The target was a VOC domain-containing protein, possibly a single domain of it, with the sequence: MHQHGKINYVEFPARDLIATKSFFSEAFGWTFTDYGPDYTAFSDEGLDGGFYRADMHSEPSKGAALIVFYSESLEQTEINVRQTGGKIVQAIFDFPGGRRFHFVEPSGNEFAVWSDK

The starting antibody Fv, numbered sequentially along each chain, was: VH: QVQLVQSGGGVVQPRRSLRLSCAASGFTFSDSGMHWVRQAPGKGLEWVAVISFDGSYKYYADSVKGRFTVSRDNSKNTLYLQMNSLRAEDTSVYYCARAPPFPGYHYPFGPGPDTWGQGTLVTVSS VL: QPVLTQPPSASGSPGQRVTISCSGSSSSYANSPVNWYQQLPGTAPKLLIYSNNKRPSGVPDRFSGSKSGTSASLAISGLQSEDEAVYYCAAYDSSGSSPLVFGGGTKLTVL

Backbone model:
Amino acid sequence: MHQHGKINYVEFPARDLIATKSFFSEAFGWTFTDYGPDYTAFSDEGLDGGFYRADMHSEPSKGAALIVFYSESLEQTEINVRQTGGKIVQAIFDFPGGRRFHFVEPSGNEFAVWSDK
Amino acid sequence: QVQLVQSGGGVVQPRRSLRLSCAASGFTFSDSGMHWVRQAPGKGLEWVAVISFDGSYKYYADSVKGRFTVSRDNSKNTLYLQMNSLRAEDTSVYYCARAPPFPGYHYPFGPGPDTWGQGTLVTVSS
Amino acid sequence: QPVLTQPPSASGSPGQRVTISCSGSSSSYANSPVNWYQQLPGTAPKLLIYSNNKRPSGVPDRFSGSKSGTSASLAISGLQSEDEAVYYCAAYDSSGSSPLVFGGGTKLTVL
Repeated sequence: MHQHGKINYVEFPARDLIATKSFFSEAFGWTFTDYGPDYTAFSDEGLDGGFYRADMHSEPSKGAALIVFYSESLEQTEINVRQTGGKIVQAIFDFPGGRRFHFVEPSGNEFAVWSDK
Repeated sequence: QVQLVQSGGGVVQPRRSLRLSCAASGFTFSDSGMHWVRQAPGKGLEWVAVISFDGSYKYYADSVKGRFTVSRDNSKNTLYLQMNSLRAEDTSVYYCARAPPFPGYHYPFGPGPDTWGQGTLVTVSS
Repeated sequence: QPVLTQPPSASGSPGQRVTISCSGSSSSYANSPVNWYQQLPGTAPKLLIYSNNKRPSGVPDRFSGSKSGTSASLAISGLQSEDEAVYYCAAYDSSGSSPLVFGGGTKLTVL
């Protein structure tokens, strides 16, 4: 649903759209709508967005926004990410609000997952 | 009310050029991508080209690539198709059509065309 | 070979239900949204169904769409004489160089 003044859509590059779709489908249960060979969209995953074909990637250390998933079972989510083609780039660490890890998906975009459990 | 009014068709000899125009009203033209679709006499629909809302992305069917150029002038609410090196097989009714608004910036064509112009006949004959 | 295959013709009597199929030739259509267009004789195509099963404002609810895998279907219930037209499906080909593809069209005759 569109709400005035709220964050509504995000986009990421993906050099390998097929691998990126497979990763998010298998690790997080996402579904995709394909708009030709160079674009795929997702919806109802907390935020709507898309992946476009490009030979570049999202790096939060270079100023890209970090998208953070929530998990009730952080260790299990880390295992799922590893098993479906993601790479852990920061292992689970503590902070005052909970725990978090960071991963890179097959097209090289960095994401994080946090938990308060 | 969304309207697309086309002009610029006619009879032309092979290897010559022709430019089609499509004037838009009733919506914010600069928020929408635009398609060209053609239909040869007695035949089905064939997609020709698409251009993004700001003109930064353009895509062409293989049958016209290198010969046709899609462009737009957002200050005039007008879409253009420049057709060079015309061939007999380019004879068709040419339709412009609006791509519905889609929030993606990169390759932002979303669902296929929603509103179509009335069509302009181009006949290429010797 | 057409990439989206439709029967070339279909027919039905007034008040009946008719369906028109649209079959994609490859798995590249599995996640591509399908649109349906109605073209009355001598007129421009009109959008009838978008995103597989959604109707634009002003399209009667007796028109409905569905999709399963690479196959889509348009259903017209309560058939009327003014439904006599050519119907086209369209979808993106996620593997090809021509991103938007139309089916060959189905000429519907109302008997």

All structures were models, and every effect on binding was predicted from those modelled interfaces rather than measured.

## Heavy-chain G110Y

Against the target, the heavy-chain G110Y variant was predicted to perform worse than its parent, the starting design. G110 lay in CDR-H3 and only grazed target Y35. With tyrosine there, the complex could not be modelled with confidence, so there were no new contacts to compare. Glycine fits tight spaces and allows backbone angles that other residues resist, and the loop may have needed either property. The parent was kept.

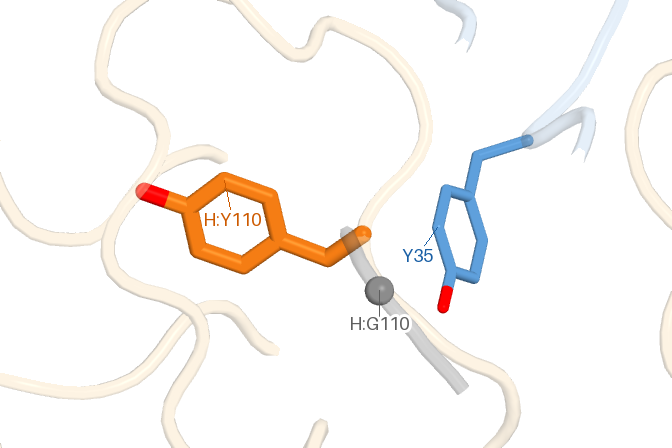
Heavy-chain G110Y near target Y35, laid onto the parent's pose, with the old side chain gray, the new one orange and target residues blue. Here and below, any dashes link polar atoms that lie close in one sampled model; the text follows the consensus of the predictions, so the two can differ.

## Heavy-chain Y107F + light-chain S94A + P99S

The likely effect of heavy-chain Y107F + light-chain S94A + P99S was that binding got stronger. In CDR-H3, F107 lay against target Y35 and Y39 just as the tyrosine had, suggesting that the ring mattered and its hydroxyl was dispensable. In CDR-L3, S94 had skimmed target D34, G36 and P37, whereas A94 settled against D34. Light-chain P99 had brushed target P37, and S99 made no lasting contact.

Removing hydroxyls can lower the cost of shedding water at an interface, but the gain could not be assigned to any one mutation. This variant became the parent.

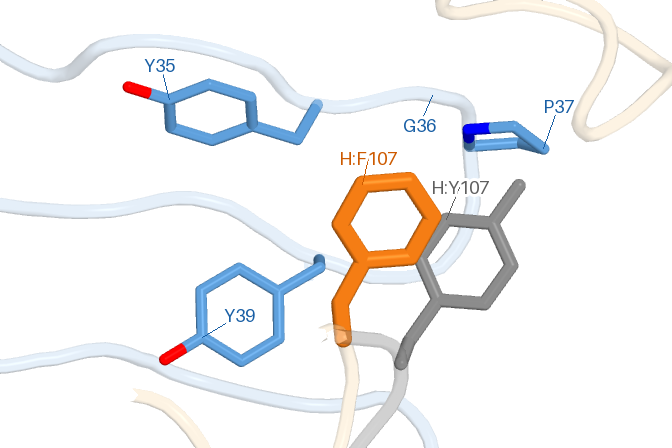
Heavy-chain Y107F with target Y35, G36, P37 and Y39.

## Heavy-chain Y105L

According to the prediction, the heavy-chain Y105L variant bound the target less well than the parent. This CDR-H3 residue hydrogen-bonded to target E11 through its backbone, and leucine preserved that bond. Elsewhere, light-chain A94 stopped packing against target D34. The tyrosine side chain may therefore have helped to position the loops, even though its visible link to the target ran through the main chain. Y105 was retained.

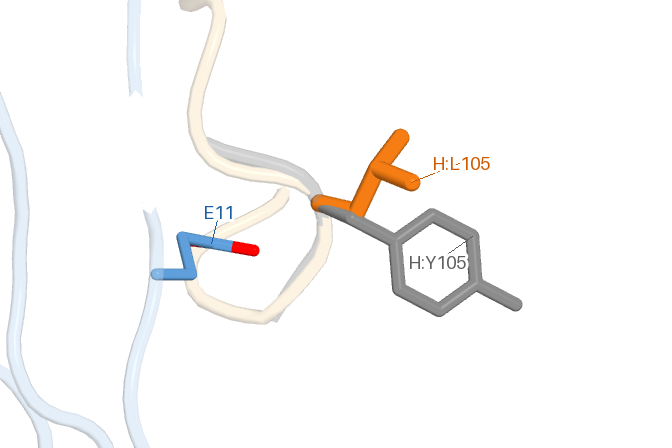
Heavy-chain Y105L with target E11.

## Heavy-chain G104R + light-chain A94Y + G96T

Heavy-chain G104R + light-chain A94Y + G96T, when placed in the parent, caused a large unfavorable shift in predicted binding. In the parent, CDR-H3 G104 sat just within reach of target Y9, E11 and Y39. In CDR-L3, A94 rested on target D34 and G96 lightly touched target P37.

The variant yielded no reliable binding geometry. Each mutation enlarged a very small residue close to the target, making crowding a plausible cause, although the individual effects could not be separated. None was carried forward.

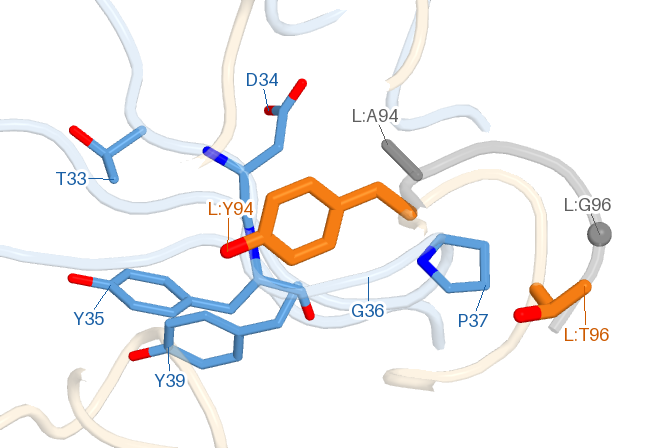
Light-chain A94Y + G96T, laid onto the parent's pose, with target T33, D34, Y35, G36, P37 and Y39.

## Heavy-chain P103T

For the heavy-chain P103T variant, binding to the target probably deteriorated. Both proline and threonine at this CDR-H3 position packed against Y9 on a target strand, so the contacts did not explain the decline. Proline restrains the backbone and offers a nonpolar ring to an aromatic partner, and the more flexible, more polar threonine may have served less well in both respects. P103 stayed.

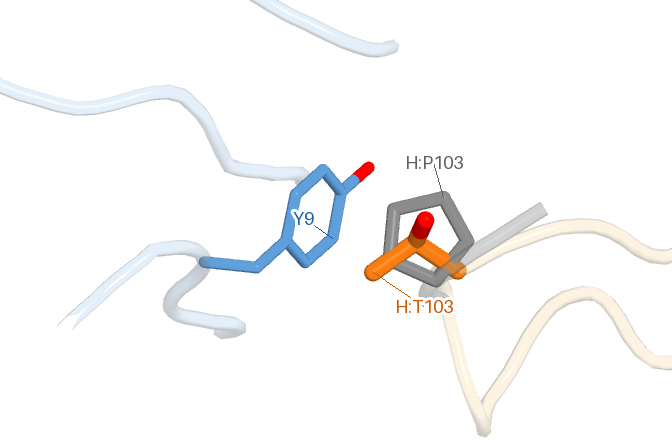
Heavy-chain P103T with target Y9.

## Light-chain S98M

As far as binding the target went, light-chain S98M was predicted to be beneficial. In CDR-L3, S98 had made only glancing contact with target P37 and D38, while methionine packed against P37. Its long, flexible, nonpolar side chain plausibly covered a proline ring that the short, polar serine could hardly reach. Because the mutation came alone, the gain could be credited to it, and M98 entered the parent.

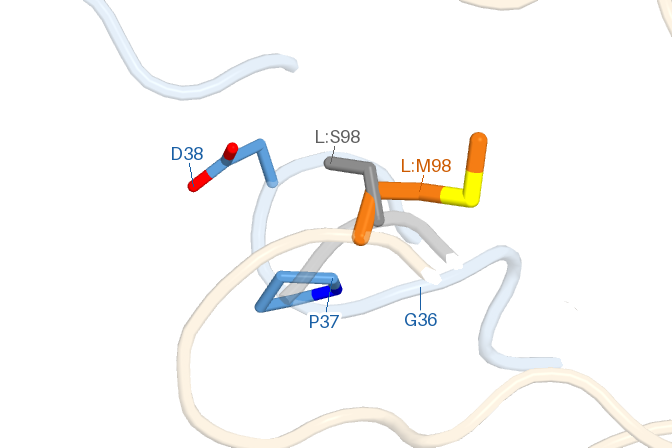
Light-chain S98M with target G36, P37 and D38.

## Light-chain S32M

Against the target, the light-chain S32M variant was predicted to perform worse than the parent. In CDR-L1, S32 had just reached target D34, and methionine extended this into packing on D34 and G36. At the same time, light-chain A94 lost its hold on target D34, and light-chain M98 its hold on target P37. The new side chain may have displaced CDR-L3 from the same target loop, gaining local contact at its neighbors' expense. The mutation was dropped.

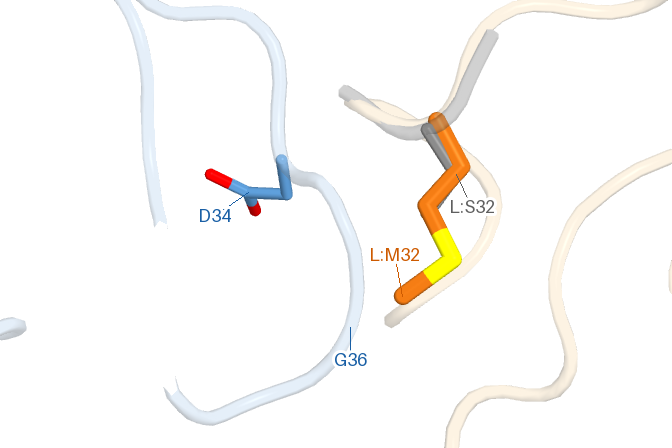
Light-chain S32M with target D34 and G36.

## Heavy-chain F107L

The likely effect of heavy-chain F107L was that binding got weaker. Leucine still packed against target Y35 and Y39, and heavy-chain F102 even gained contact with target Y9, so no partner had gone missing. The difference more likely lay in the quality of the fit: a flat ring, whether phenylalanine or the original tyrosine, offers the target's tyrosines a broader surface and aromatic interactions that branched leucine cannot match. F107 remained.

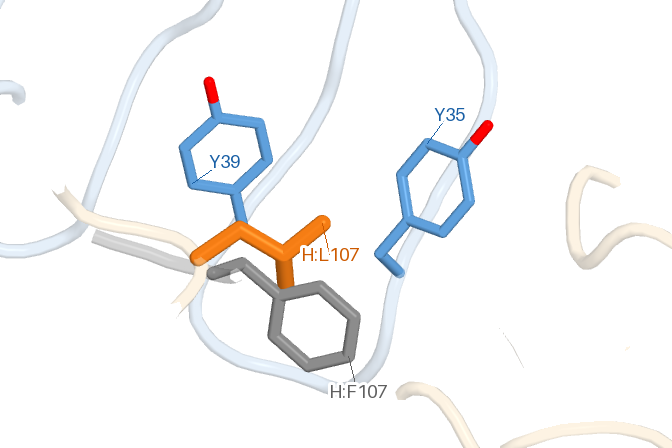
Heavy-chain F107L with target Y35 and Y39.

## Heavy-chain G104V

According to the prediction, the heavy-chain G104V variant bound the target far worse than the parent. Where glycine had only skirted target Y9, E11 and Y39, valine pressed against Y9 and Y39. However, heavy-chain P103 came away from target Y9, and heavy-chain P111 lost the packing it had in the parent with target Y35.

The added bulk apparently wedged CDR-H3 out of place, or the loop needed a conformation suited to glycine. This single mutation showed how sensitive the position was, and made G104R a credible contributor to the earlier decline. Glycine was kept.

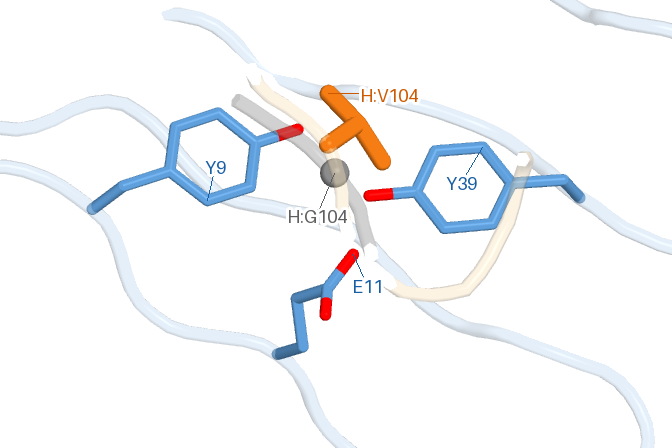
Heavy-chain G104V with target Y9, E11 and Y39.

## Heavy-chain G104Q + G110P + light-chain N31R

Placed in the parent, heavy-chain G104Q + G110P + light-chain N31R shifted predicted binding sharply for the worse. The CDR-H3 glycines had lain close to the target, G104 by Y9, E11 and Y39, and G110 by Y35. In CDR-L1, N31 had packed against target D34 and shared a backbone-to-backbone hydrogen bond with it.

No trustworthy pose emerged, so it was unclear whether arginine could pair with that aspartate. Replacing either glycine alone had already been unfavorable, which cast suspicion on those positions without clearing N31R. The parent stood.

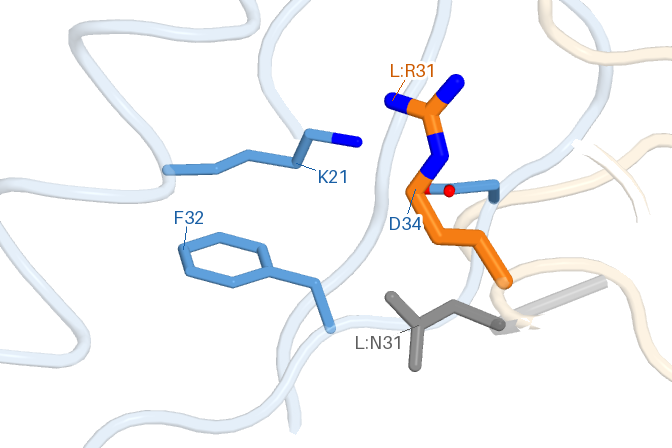
Light-chain N31R, laid onto the parent's pose, with target K21, F32 and D34.

## Light-chain S95G + G96L + S97P

For the light-chain S95G + G96L + S97P variant, binding to the target probably persisted about unchanged. All three original CDR-L3 residues had been in marginal contact with target P37. L96 and P97 remained so, G95 had no consistent contact, and light-chain M98 no longer packed on P37. This stretch appeared to be a tolerant edge of the interface, though opposing effects could have cancelled. The mutations were not adopted.

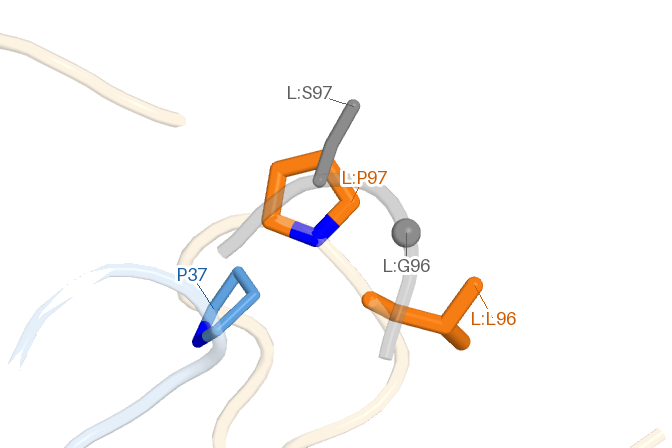
Light-chain G96L + S97P with target P37.

## Heavy-chain H106I + F107Y + light-chain Y92F

Where binding the target was concerned, heavy-chain H106I + F107Y + light-chain Y92F was predicted to be highly detrimental. In CDR-H3, H106 had hydrogen-bonded to target E11 through both backbone and side chain while packing on target Y39 and Y52. Heavy-chain F107 had lain against target Y35 and Y39, and Y92 of CDR-L3 against Y35.

The variant's placement on the target was too uncertain to interpret. H106I was the leading suspect, since isoleucine has neither a ring nor a hydrogen-bonding side chain, whereas the other mutations kept their rings and F107Y merely restored the starting residue. That remained an inference, and all three were set aside.

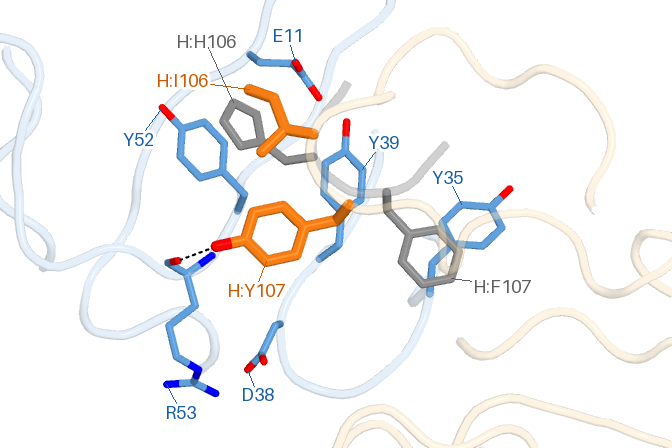
Heavy-chain H106I + F107Y with target E11, Y35, D38, Y39, Y52 and R53.

## Heavy-chain S32N + Y57K + D114G

Against the target, the heavy-chain S32N + Y57K + D114G variant was predicted to perform better than the parent. These positions, in CDR-H1, CDR-H2 and CDR-H3 respectively, made no persistent contact with the target before or after mutation. Packing was even lost between heavy-chain P111 and target Y35, light-chain A94 and target D34, and light-chain M98 and target P37.

The contacts thus did not account for the gain. Adding a lysine and removing an aspartate made the antibody more positive, which might have suited a site containing target E11 and D34, and a change in loop shape was also possible. All three mutations were carried forward.

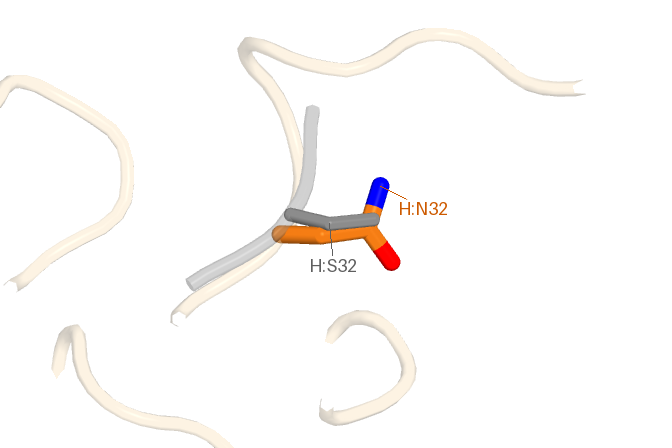
Heavy-chain S32N, with no target residue close enough to be drawn.

## Heavy-chain P103H + P111A + light-chain N31D

The likely effect of heavy-chain P103H + P111A + light-chain N31D was that binding got much weaker. In CDR-H3, H103 still packed on target Y9, while A111 lost the proline's faint contact with target Y35. Light-chain D31 kept the asparagine's packing and backbone hydrogen bond with target D34, and added packing on target F32 and a salt bridge to target K21. It also placed a negative charge next to that of D34.

Repulsion, the loss of two loop-stiffening prolines, or both may have outweighed the new contacts. The variant was discarded.

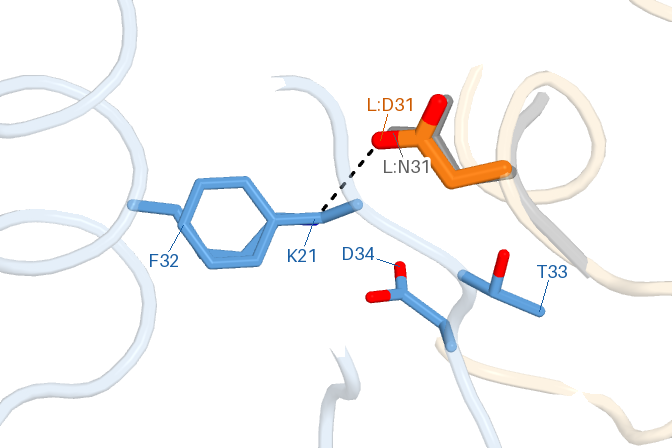
Light-chain N31D with target K21, F32, T33 and D34.

## The final design

The best design overall combined heavy-chain S32N + Y57K + Y107F + D114G with light-chain S94A + S98M + P99S. It was predicted to bind far better than the starting antibody, with moderate confidence in its modelled interface.

Its sequence was: VH: QVQLVQSGGGVVQPRRSLRLSCAASGFTFSDNGMHWVRQAPGKGLEWVAVISFDGSKKYYADSVKGRFTVSRDNSKNTLYLQMNSLRAEDTSVYYCARAPPFPGYHFPFGPGPGTWGQGTLVTVSS VL: QPVLTQPPSASGSPGQRVTISCSGSSSSYANSPVNWYQQLPGTAPKLLIYSNNKRPSGVPDRFSGSKSGTSASLAISGLQSEDEAVYYCAAYDASGSMSLVFGGGTKLTVL

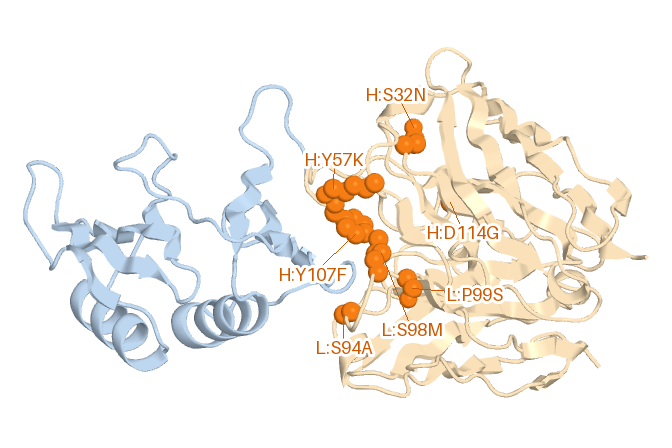
The final complex, with the target pale blue, the antibody pale orange and the side chains that differ from the start as orange spheres.

The predictions favored a binder whose CDR-H3 met the target's tyrosines with rings: heavy-chain F102 and F107 on target Y35 and Y39, and heavy-chain P103 on target Y9. Target E11 was held by the backbone of heavy-chain Y105, where tyrosine was preferred to leucine, and by heavy-chain H106, whose polar ring also lay against target Y39 and Y52. On the target's loop, neutral light-chain N31 bonded to the backbone of D34, light-chain P33 covered T33 and Y35, and light-chain Y92 added a ring against Y35. Methionine was favored over serine at light-chain 98, although its packing on target P37 did not persist in the final model.

The predictions argued against replacing glycine at heavy-chain 104 or 110, giving up the rings at heavy-chain 103, 105 or 107, and adding bulk at light-chain 32. Less certainly, they disfavored losing heavy-chain H106 or placing an acid beside target D34. Added contact tended to be favored only where it left the neighboring contacts in place.